Mutational analysis of a nanobody designed against the AbiEii toxin

The target is the nucleotidyltransferase AbiEii toxin of a Chryseobacterium type IV toxin-antitoxin system.

Target sequence: MKGKFYSKQHYFEEYRIKELFAKLYLAESLLNEITLSNSDGKFTVFKENFIDEFYEAEGSNVADFTQLWSWFKPTAEWNIFTGDKGLKLGKEIFEIVDKWKQDQ

Starting nanobody, numbered sequentially along the chain: QVQLQESGGGLVQAGGSLRLSCAASGRTSSIFMTAWFRQTPGKEREFVAAIVYSQDILLYADSVKGRLTISRGNAKNTVSLQMNVLKPDDTAVYYCAARVQKRVTDYQYWGQGTQVTVSS

In silico complex, binder last:
């Protein structure tokens, strides 16, 4: 198994995990910006769930990105809640996490 | 408690460079993330760049990517913002901010700001 033969570093390099986390921090920043002008309950719940999922993944040696993968599909929650502001970032995140998902 | 002090602001011609520094004091071991924001009069503060210490993750706003570089400073508990190829649009008060609580999205500590003015 990849983790057994190579360190956490090899797994992170293969799936670009450090780059994924950098983009997820940018996603958090964008959600914070949107919060300044959006008090909708569905957005608030999505943001809270995103934060929980992201930080659980960051704290894991071998994270399960299935929920993030689901949210970042082109027609899914990320693009619905962030619109044009989040489109480029959402595509970048999806490209990374989809590669991980296809190898599961 | 954490205190933040910015330095390095000033007047510079377009195309020039400037290096900002943010020095943290107090309970600095609790800081997991330090960011730079900037603000022009009449506008909301704009995220510029950040560093997440645990993995040296660097973040940049699209508007500054390739021109600004955030890094750990030479002095202990400092963060630097190297600003190259400066444009008049970069004129703003630059603020250093720190997060000490994961899962809380707000920055808990802010410096007083340093003025950067880019003349044409």
């Amino acid at each position: 198994m990849k983790g057994k033969f190579y360190s956490k570093q090899h797994y992170f390099e293969e799936y670009r995990i450090k780059e994924l986390f950098a983009k997820l921090y940018l996603a958090e920043s964008l959600l914070n910006e949107i919060t300044l002008s959006n008090s909708d309950g569905k957005f608030t719940v999505f943001k809270e769930n995103f934060i929980d999922e992201f930080y659980e993944a960051e704290g894991s040696n071998v994270a399960d990105f299935t929920q993030l993968w689901s949210w970042f599909k082109p027609t899914a929650e990320w693009n619905i809640f962030t619109g044009d502001k989040g489109l480029k970032l959402g595509k970048e995140i999806f490209e990374i996490v989809d590669k991980w998902k296809q190898d599961q | 408690q954490v205190q933040l002090q910015e330095s390095g602001g000033g007047l510079v011609q377009a195309g020039g460079s400037l290096r900002l520094s943010c020095a943290a004091s107090g309970r600095t071991s609790s800081i997991f993330m330090t960011a730079w924001f900037r603000q022009t009069p009449g506008k909301e503060r704009e995220f510029v760049a950040a560093i997440v210490y645990s993995q040296d993750i660097l973040l940049y706003a699209d508007s500054v990517k390739g021109r600004l570089t955030i890094s750990r400073g030479n002095a202990k508990n400092t963060v630097s913002l190297q600003m190259n190829v400066l444009k008049p649009d970069d004129t703003a008060v630059y603020y250093c901010a720190a997060r000490v609580q994961k899962r809380v999205t707000d920055y808990q500590y802010w410096g007083q700001g340093t003025q950067v003015t880019v003349s044409s």

All structures and binding outcomes here are computed rather than measured, with each outcome resting on an assessment of the predicted interface.

1. The first variant, D56G+R99L, takes the starting nanobody as its parent. Asp56 in CDR2 only grazes the target's Lys18, whereas Arg99 in CDR3 forms a salt bridge with target Glu28 and a hydrogen bond to target Tyr55. The variant shows greatly reduced predicted binding, and no reliable complex emerges. Leucine can make neither of the arginine's polar interactions, and glycine may loosen CDR2, but the two effects cannot be separated here.

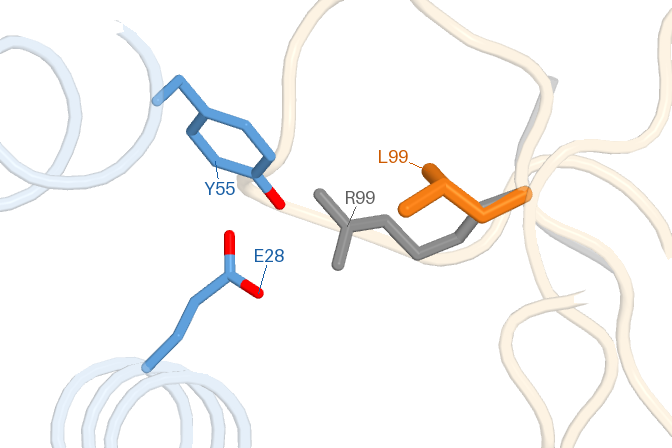
R99L near target Glu28 and Tyr55, with the variant laid onto the parent's pose, the old side chain in gray, the new one in orange and target residues in blue. In every panel, a dashed line is a polar contact in that particular model; the text goes by what most predictions agree on, which may be fewer bonds.

2. R103I replaces a CDR3 arginine that lies against the target's Ile51 and Tyr55 and pairs with its Asp52. This variant is predicted to bind less avidly than the parent. Ile103 keeps only a marginal contact with Tyr55. A short, branched hydrocarbon apparently lacks the reach to cover this patch, and it offers no charge to the aspartate.

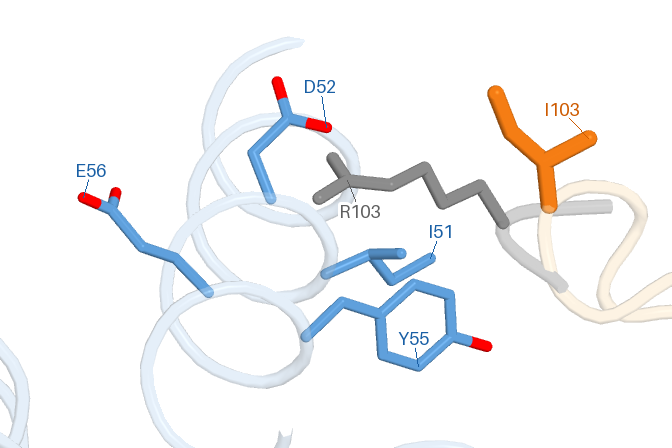
R103I with target Ile51, Asp52, Tyr55 and Glu56.

3. D56L+R103Q exchanges the same arginine together with Asp56, at the edge of the target's Lys18. Introducing the pair lowers the predicted affinity. Leu56 remains peripheral, and Gln103 just brushes target Tyr55, losing the Ile51 contact and the Asp52 salt bridge. A new backbone hydrogen bond between binder Lys102 and Tyr55 does not compensate. Leu56 may contribute, but the resemblance to R103I suggests that position 103 needs a positive charge.

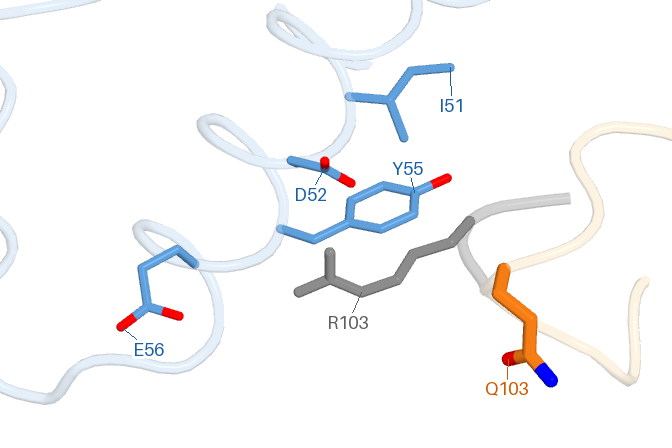
R103Q with target Ile51, Asp52, Tyr55 and Glu56.

4. L58I alters a CDR2 leucine that makes only glancing contact with target Ala22. The calculations predict essentially unchanged binding, and the parent is retained. Ile58 is just as peripheral, so its shape probably matters little. The backbone hydrogen bond from binder Lys102 to target Tyr55 appears again, without evident benefit.

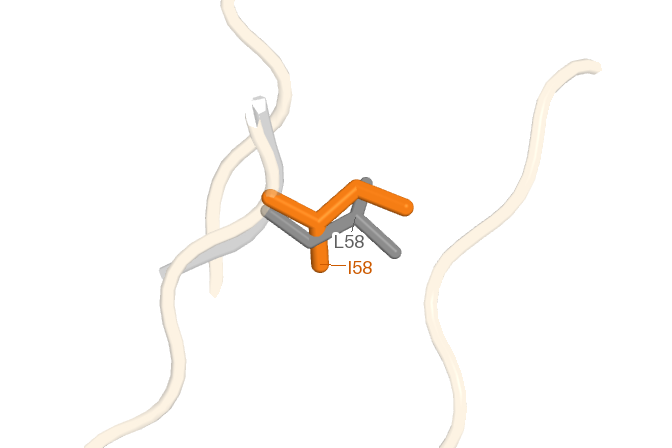
L58I, with no target residue close enough to be drawn.

5. R99Q changes only the CDR3 arginine that links the target's Glu28 and Tyr55. The variant shows much weaker binding in the prediction and has no dependable pose. Glutamine can donate hydrogen bonds, but it is shorter and neutral, so Arg99 probably matters for its charge and reach. Loss of this residue could also be enough to account for the first variant.

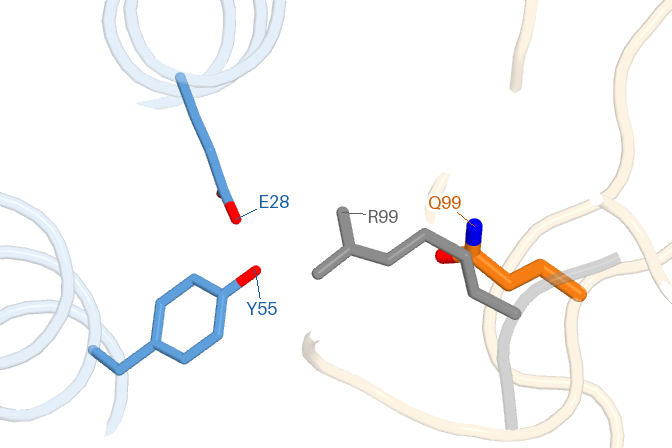
R99Q with target Glu28 and Tyr55.

6. I57V removes one carbon from a CDR2 side chain that rests on the target's Lys18, Ala22 and Tyr25. The variant is expected to bind far less avidly than the parent, and it cannot be placed on the target with confidence. So large a response to a conservative mutation suggests that the full length of isoleucine is needed to fill the space against this helix.

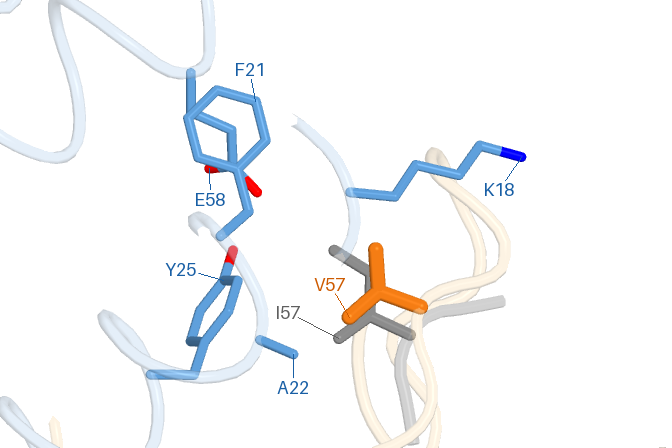
I57V with target Lys18, Phe21, Ala22, Tyr25 and Glu58.

7. L59I moves the branch point of a CDR2 side chain seated on target Ala22, Tyr25 and Leu26. The mutation raises the predicted affinity, and this variant becomes the parent. Ile59 touches the same three residues, while binder Ile57 gains contact with target Phe21 and binder Lys102 makes its backbone hydrogen bond to target Tyr55. That bond brought no evident gain in L58I, so a better fit of CDR2 against the hydrophobic surface is the likelier explanation.

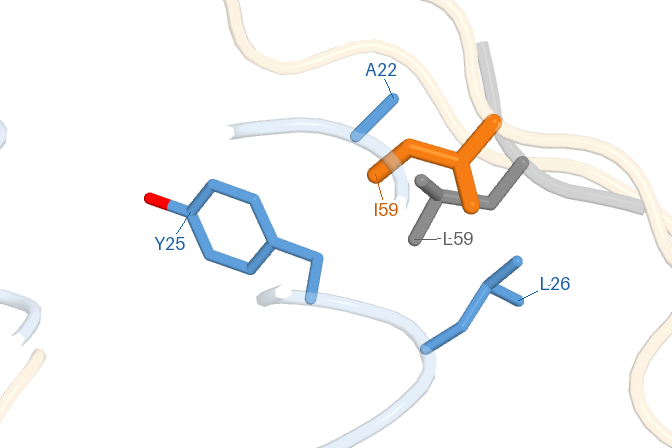
L59I with target Ala22, Tyr25 and Leu26.

8. I59T puts a smaller, polar residue in place of the isoleucine now covering the target's Ala22, Tyr25 and Leu26. It is computed to weaken binding markedly. Thr59 retains Ala22 and Leu26 but loses Tyr25, although binder Ile57 picks up that ring. The Lys102 backbone hydrogen bond also disappears. Threonine branches as isoleucine does, so branching alone seems insufficient without nonpolar bulk.

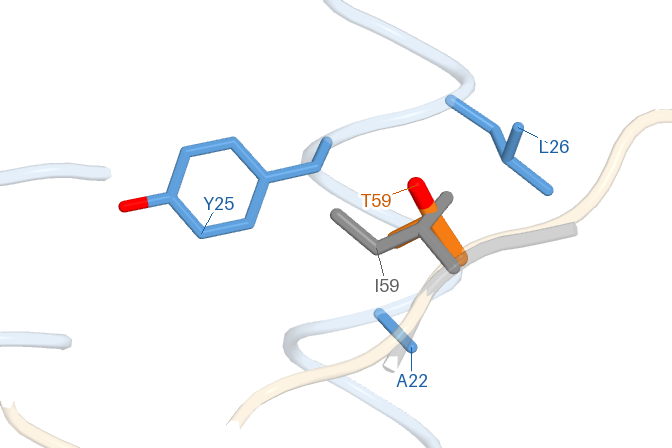
I59T with target Ala22, Tyr25 and Leu26.

9. I59L+K102P restores the original leucine over target Ala22, Tyr25 and Leu26 and replaces Lys102 in CDR3. This lysine lies on target Tyr55, hydrogen-bonds to it through the backbone and forms a salt bridge with target Glu58. The variant shows sharply reduced predicted binding. Pro102 preserves both Tyr55 interactions but not the salt bridge, and Leu59 keeps the same three partners, while binder Ile57 shifts from target Phe21 to Lys18. Undoing L59I presumably explains part of the loss, and the small, rigid proline may add to it.

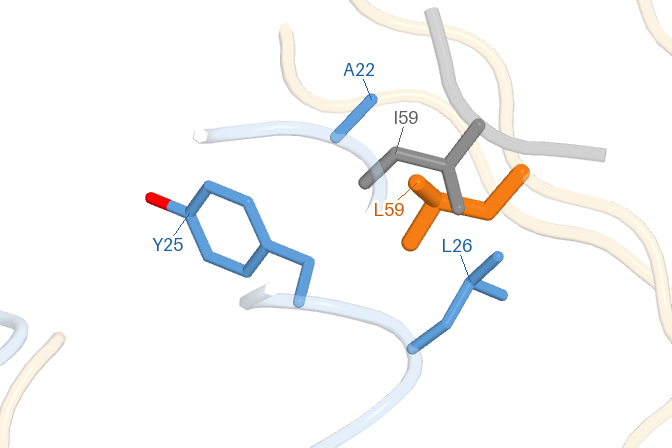
I59L with target Ala22, Tyr25 and Leu26.

10. R99S shortens the arginine bridging target Glu28 and Tyr55, this time in the Ile59 background. The variant is expected to bind less avidly than the parent. Ser99 has no persistent target contact, binder Met33 loses target Tyr25, and binder Ile57 gains target Lys18. The penalty is milder than with glutamine, though the parents differ, and both results point to a need for a long, positively charged side chain.

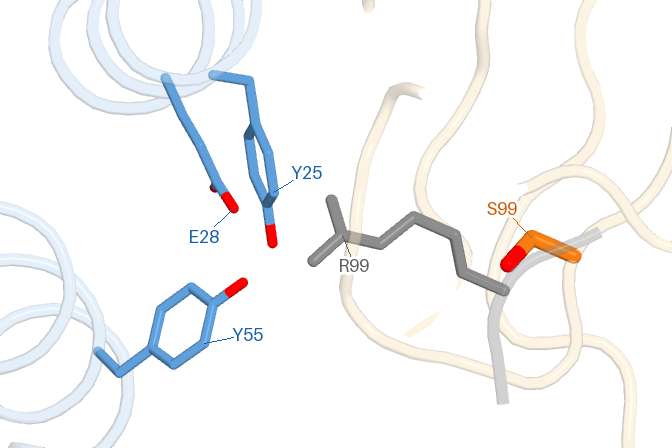
R99S with target Tyr25, Glu28 and Tyr55.

11. F32E places an acid in CDR1, where the phenylalanine only skims target Tyr25. Introducing it lowers the modelled affinity. Glu32 makes no steady contact with the target, and the backbone hydrogen bond between binder Lys102 and target Tyr55 is lost. The direct contacts explain little of this result; the ring may help support the neighbouring loops.

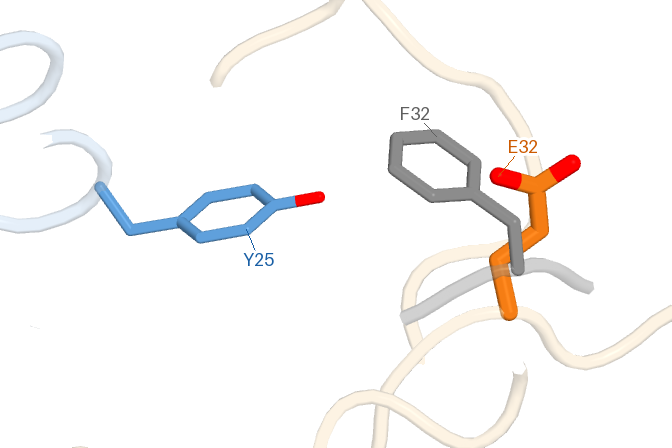
F32E with target Tyr25.

12. I57F enlarges the CDR2 residue that, in the present parent, sits on target Phe21 and Ala22. It is predicted to weaken binding substantially. Phe57 reaches the target's Lys18, Phe21, Tyr25 and Glu58 but leaves Ala22, so a wider set of contacts need not mean a better fit. Taken with I57V, this suggests a site closely matched to the size and shape of isoleucine.

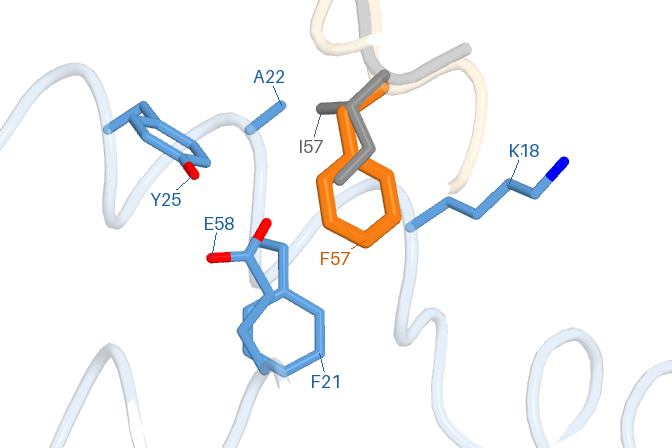
I57F with target Lys18, Phe21, Ala22, Tyr25 and Glu58.

13. K102Y+R103K changes adjacent CDR3 residues. Lys102 has its side-chain and backbone contacts with target Tyr55 and its salt bridge to target Glu58, while Arg103, in this parent, makes only slight contact with Tyr55. The variant shows improved predicted binding and becomes the parent. Tyr102 lies against Tyr55, giving up the hydrogen bond and the salt bridge, and Lys103 covers target Ile51 and Tyr55 and pairs with target Asp52. Aromatic contact and the recovered charge pair are both plausible sources of the gain, and this variant does not distinguish them.

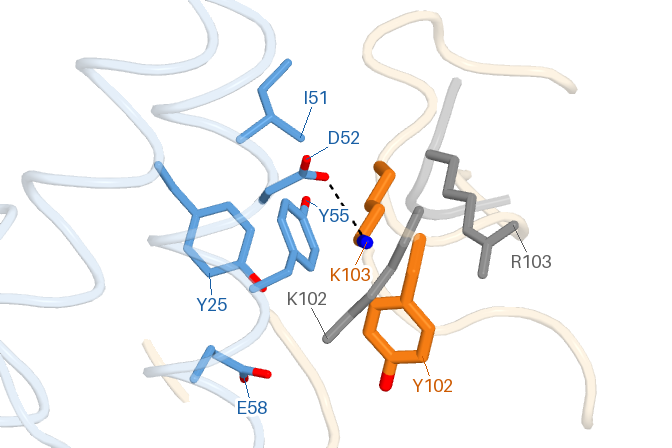
K102Y+R103K with target Tyr25, Ile51, Asp52, Tyr55 and Glu58.

14. T105Y replaces a CDR3 threonine that touches the target's Glu28 and Asn32 and hydrogen-bonds to the latter. The variant is expected to bind more avidly than the parent and is carried forward. Tyr105 spreads across Glu28, Ser29 and Asn32 of the target, and the hydrogen bond moves to Ser29. The ring probably covers more of the helix while its hydroxyl suits the polar surroundings.

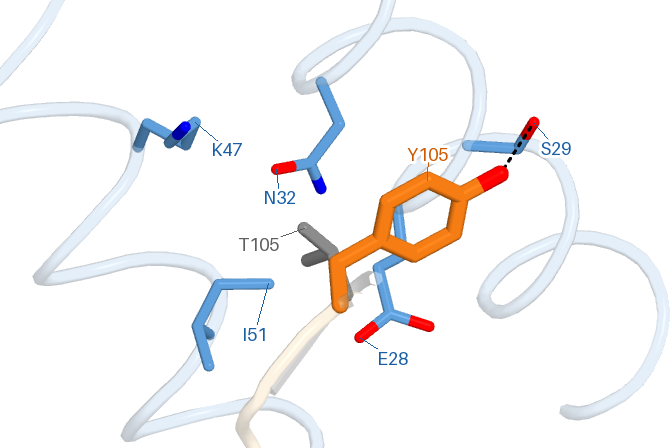
T105Y with target Glu28, Ser29, Asn32, Lys47 and Ile51.

15. K103R returns arginine to the position where lysine contacts target Ile51, Tyr55 and Asp52. The mutation leaves the predicted affinity about the same, so the parent keeps Lys103. Arg103 preserves the Asp52 salt bridge and the Tyr55 contact, though not the contact with Ile51. Either long, basic residue appears to serve, which indirectly points to Tyr102 as the main source of the gain in K102Y+R103K.

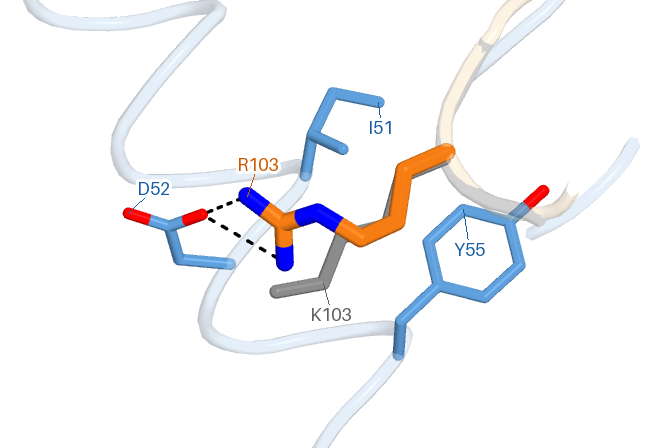
K103R with target Ile51, Asp52 and Tyr55.

16. S54D+Y102W alters a CDR2 serine at the fringe of target Glu58 and the CDR3 tyrosine resting on target Tyr55. The pair is predicted to weaken binding severely, and no credible pose is obtained. Asp54 could repel Glu58, and tryptophan could be too bulky beside Tyr55, but neither mutation is examined alone.

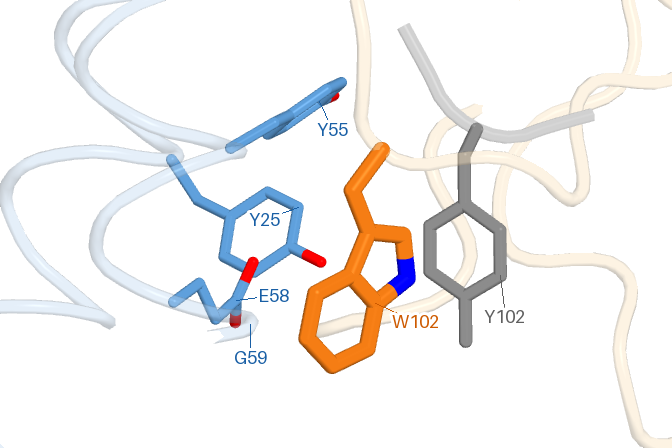
Y102W with target Tyr25, Tyr55, Glu58 and Gly59.

The best design overall is that of variant 14, which carries L59I+K102Y+R103K+T105Y. Its modelled interface is confident, and it is predicted to bind far better than the starting nanobody.

Final sequence: QVQLQESGGGLVQAGGSLRLSCAASGRTSSIFMTAWFRQTPGKEREFVAAIVYSQDILIYADSVKGRLTISRGNAKNTVSLQMNVLKPDDTAVYYCAARVQYKVYDYQYWGQGTQVTVSS

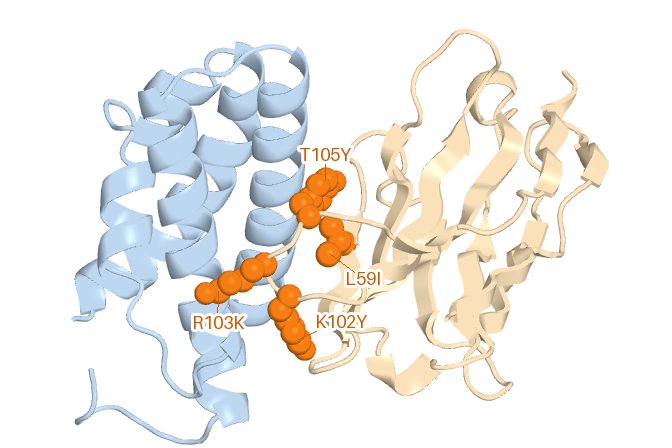
The final complex, with the target in pale blue, the binder in pale orange and the side chains that differ from the start as orange spheres.

On this helical surface, the predictions favor a closely fitted hydrophobic patch alongside positive charges that meet the target's acids. Binder Ile57 and Ile59 cover target Phe21, Ala22, Tyr25 and Leu26, supported by binder Met33 and Val52 on Tyr25 and framework Phe47 on Leu26. Isoleucine is preferred to valine or phenylalanine at 57, and to leucine or threonine at 59. In CDR3, the predictions favor arginine at 99 for target Glu28 and Tyr55, and lysine or arginine at 103 for target Asp52. Tyrosine is favored at 105, along target Glu28, Ser29 and Asn32, and less directly at 102, against target Tyr55.

Further contacts remain untested by mutation. Binder Gln55 touches target Phe12 and makes a backbone hydrogen bond to Lys18, and framework Asp62 pairs with target Lys88. Like charges also lie close together, with binder Asp62 near target Glu92 and binder Lys65 near target Lys23.

The predictions argue against neutral residues at binder positions 99 and 103, a change of size at 57, a small polar residue at 59 and glutamate at 32. Proline or tryptophan at 102 and aspartate at 54 also warrant caution, although each appears only in combination with another mutation.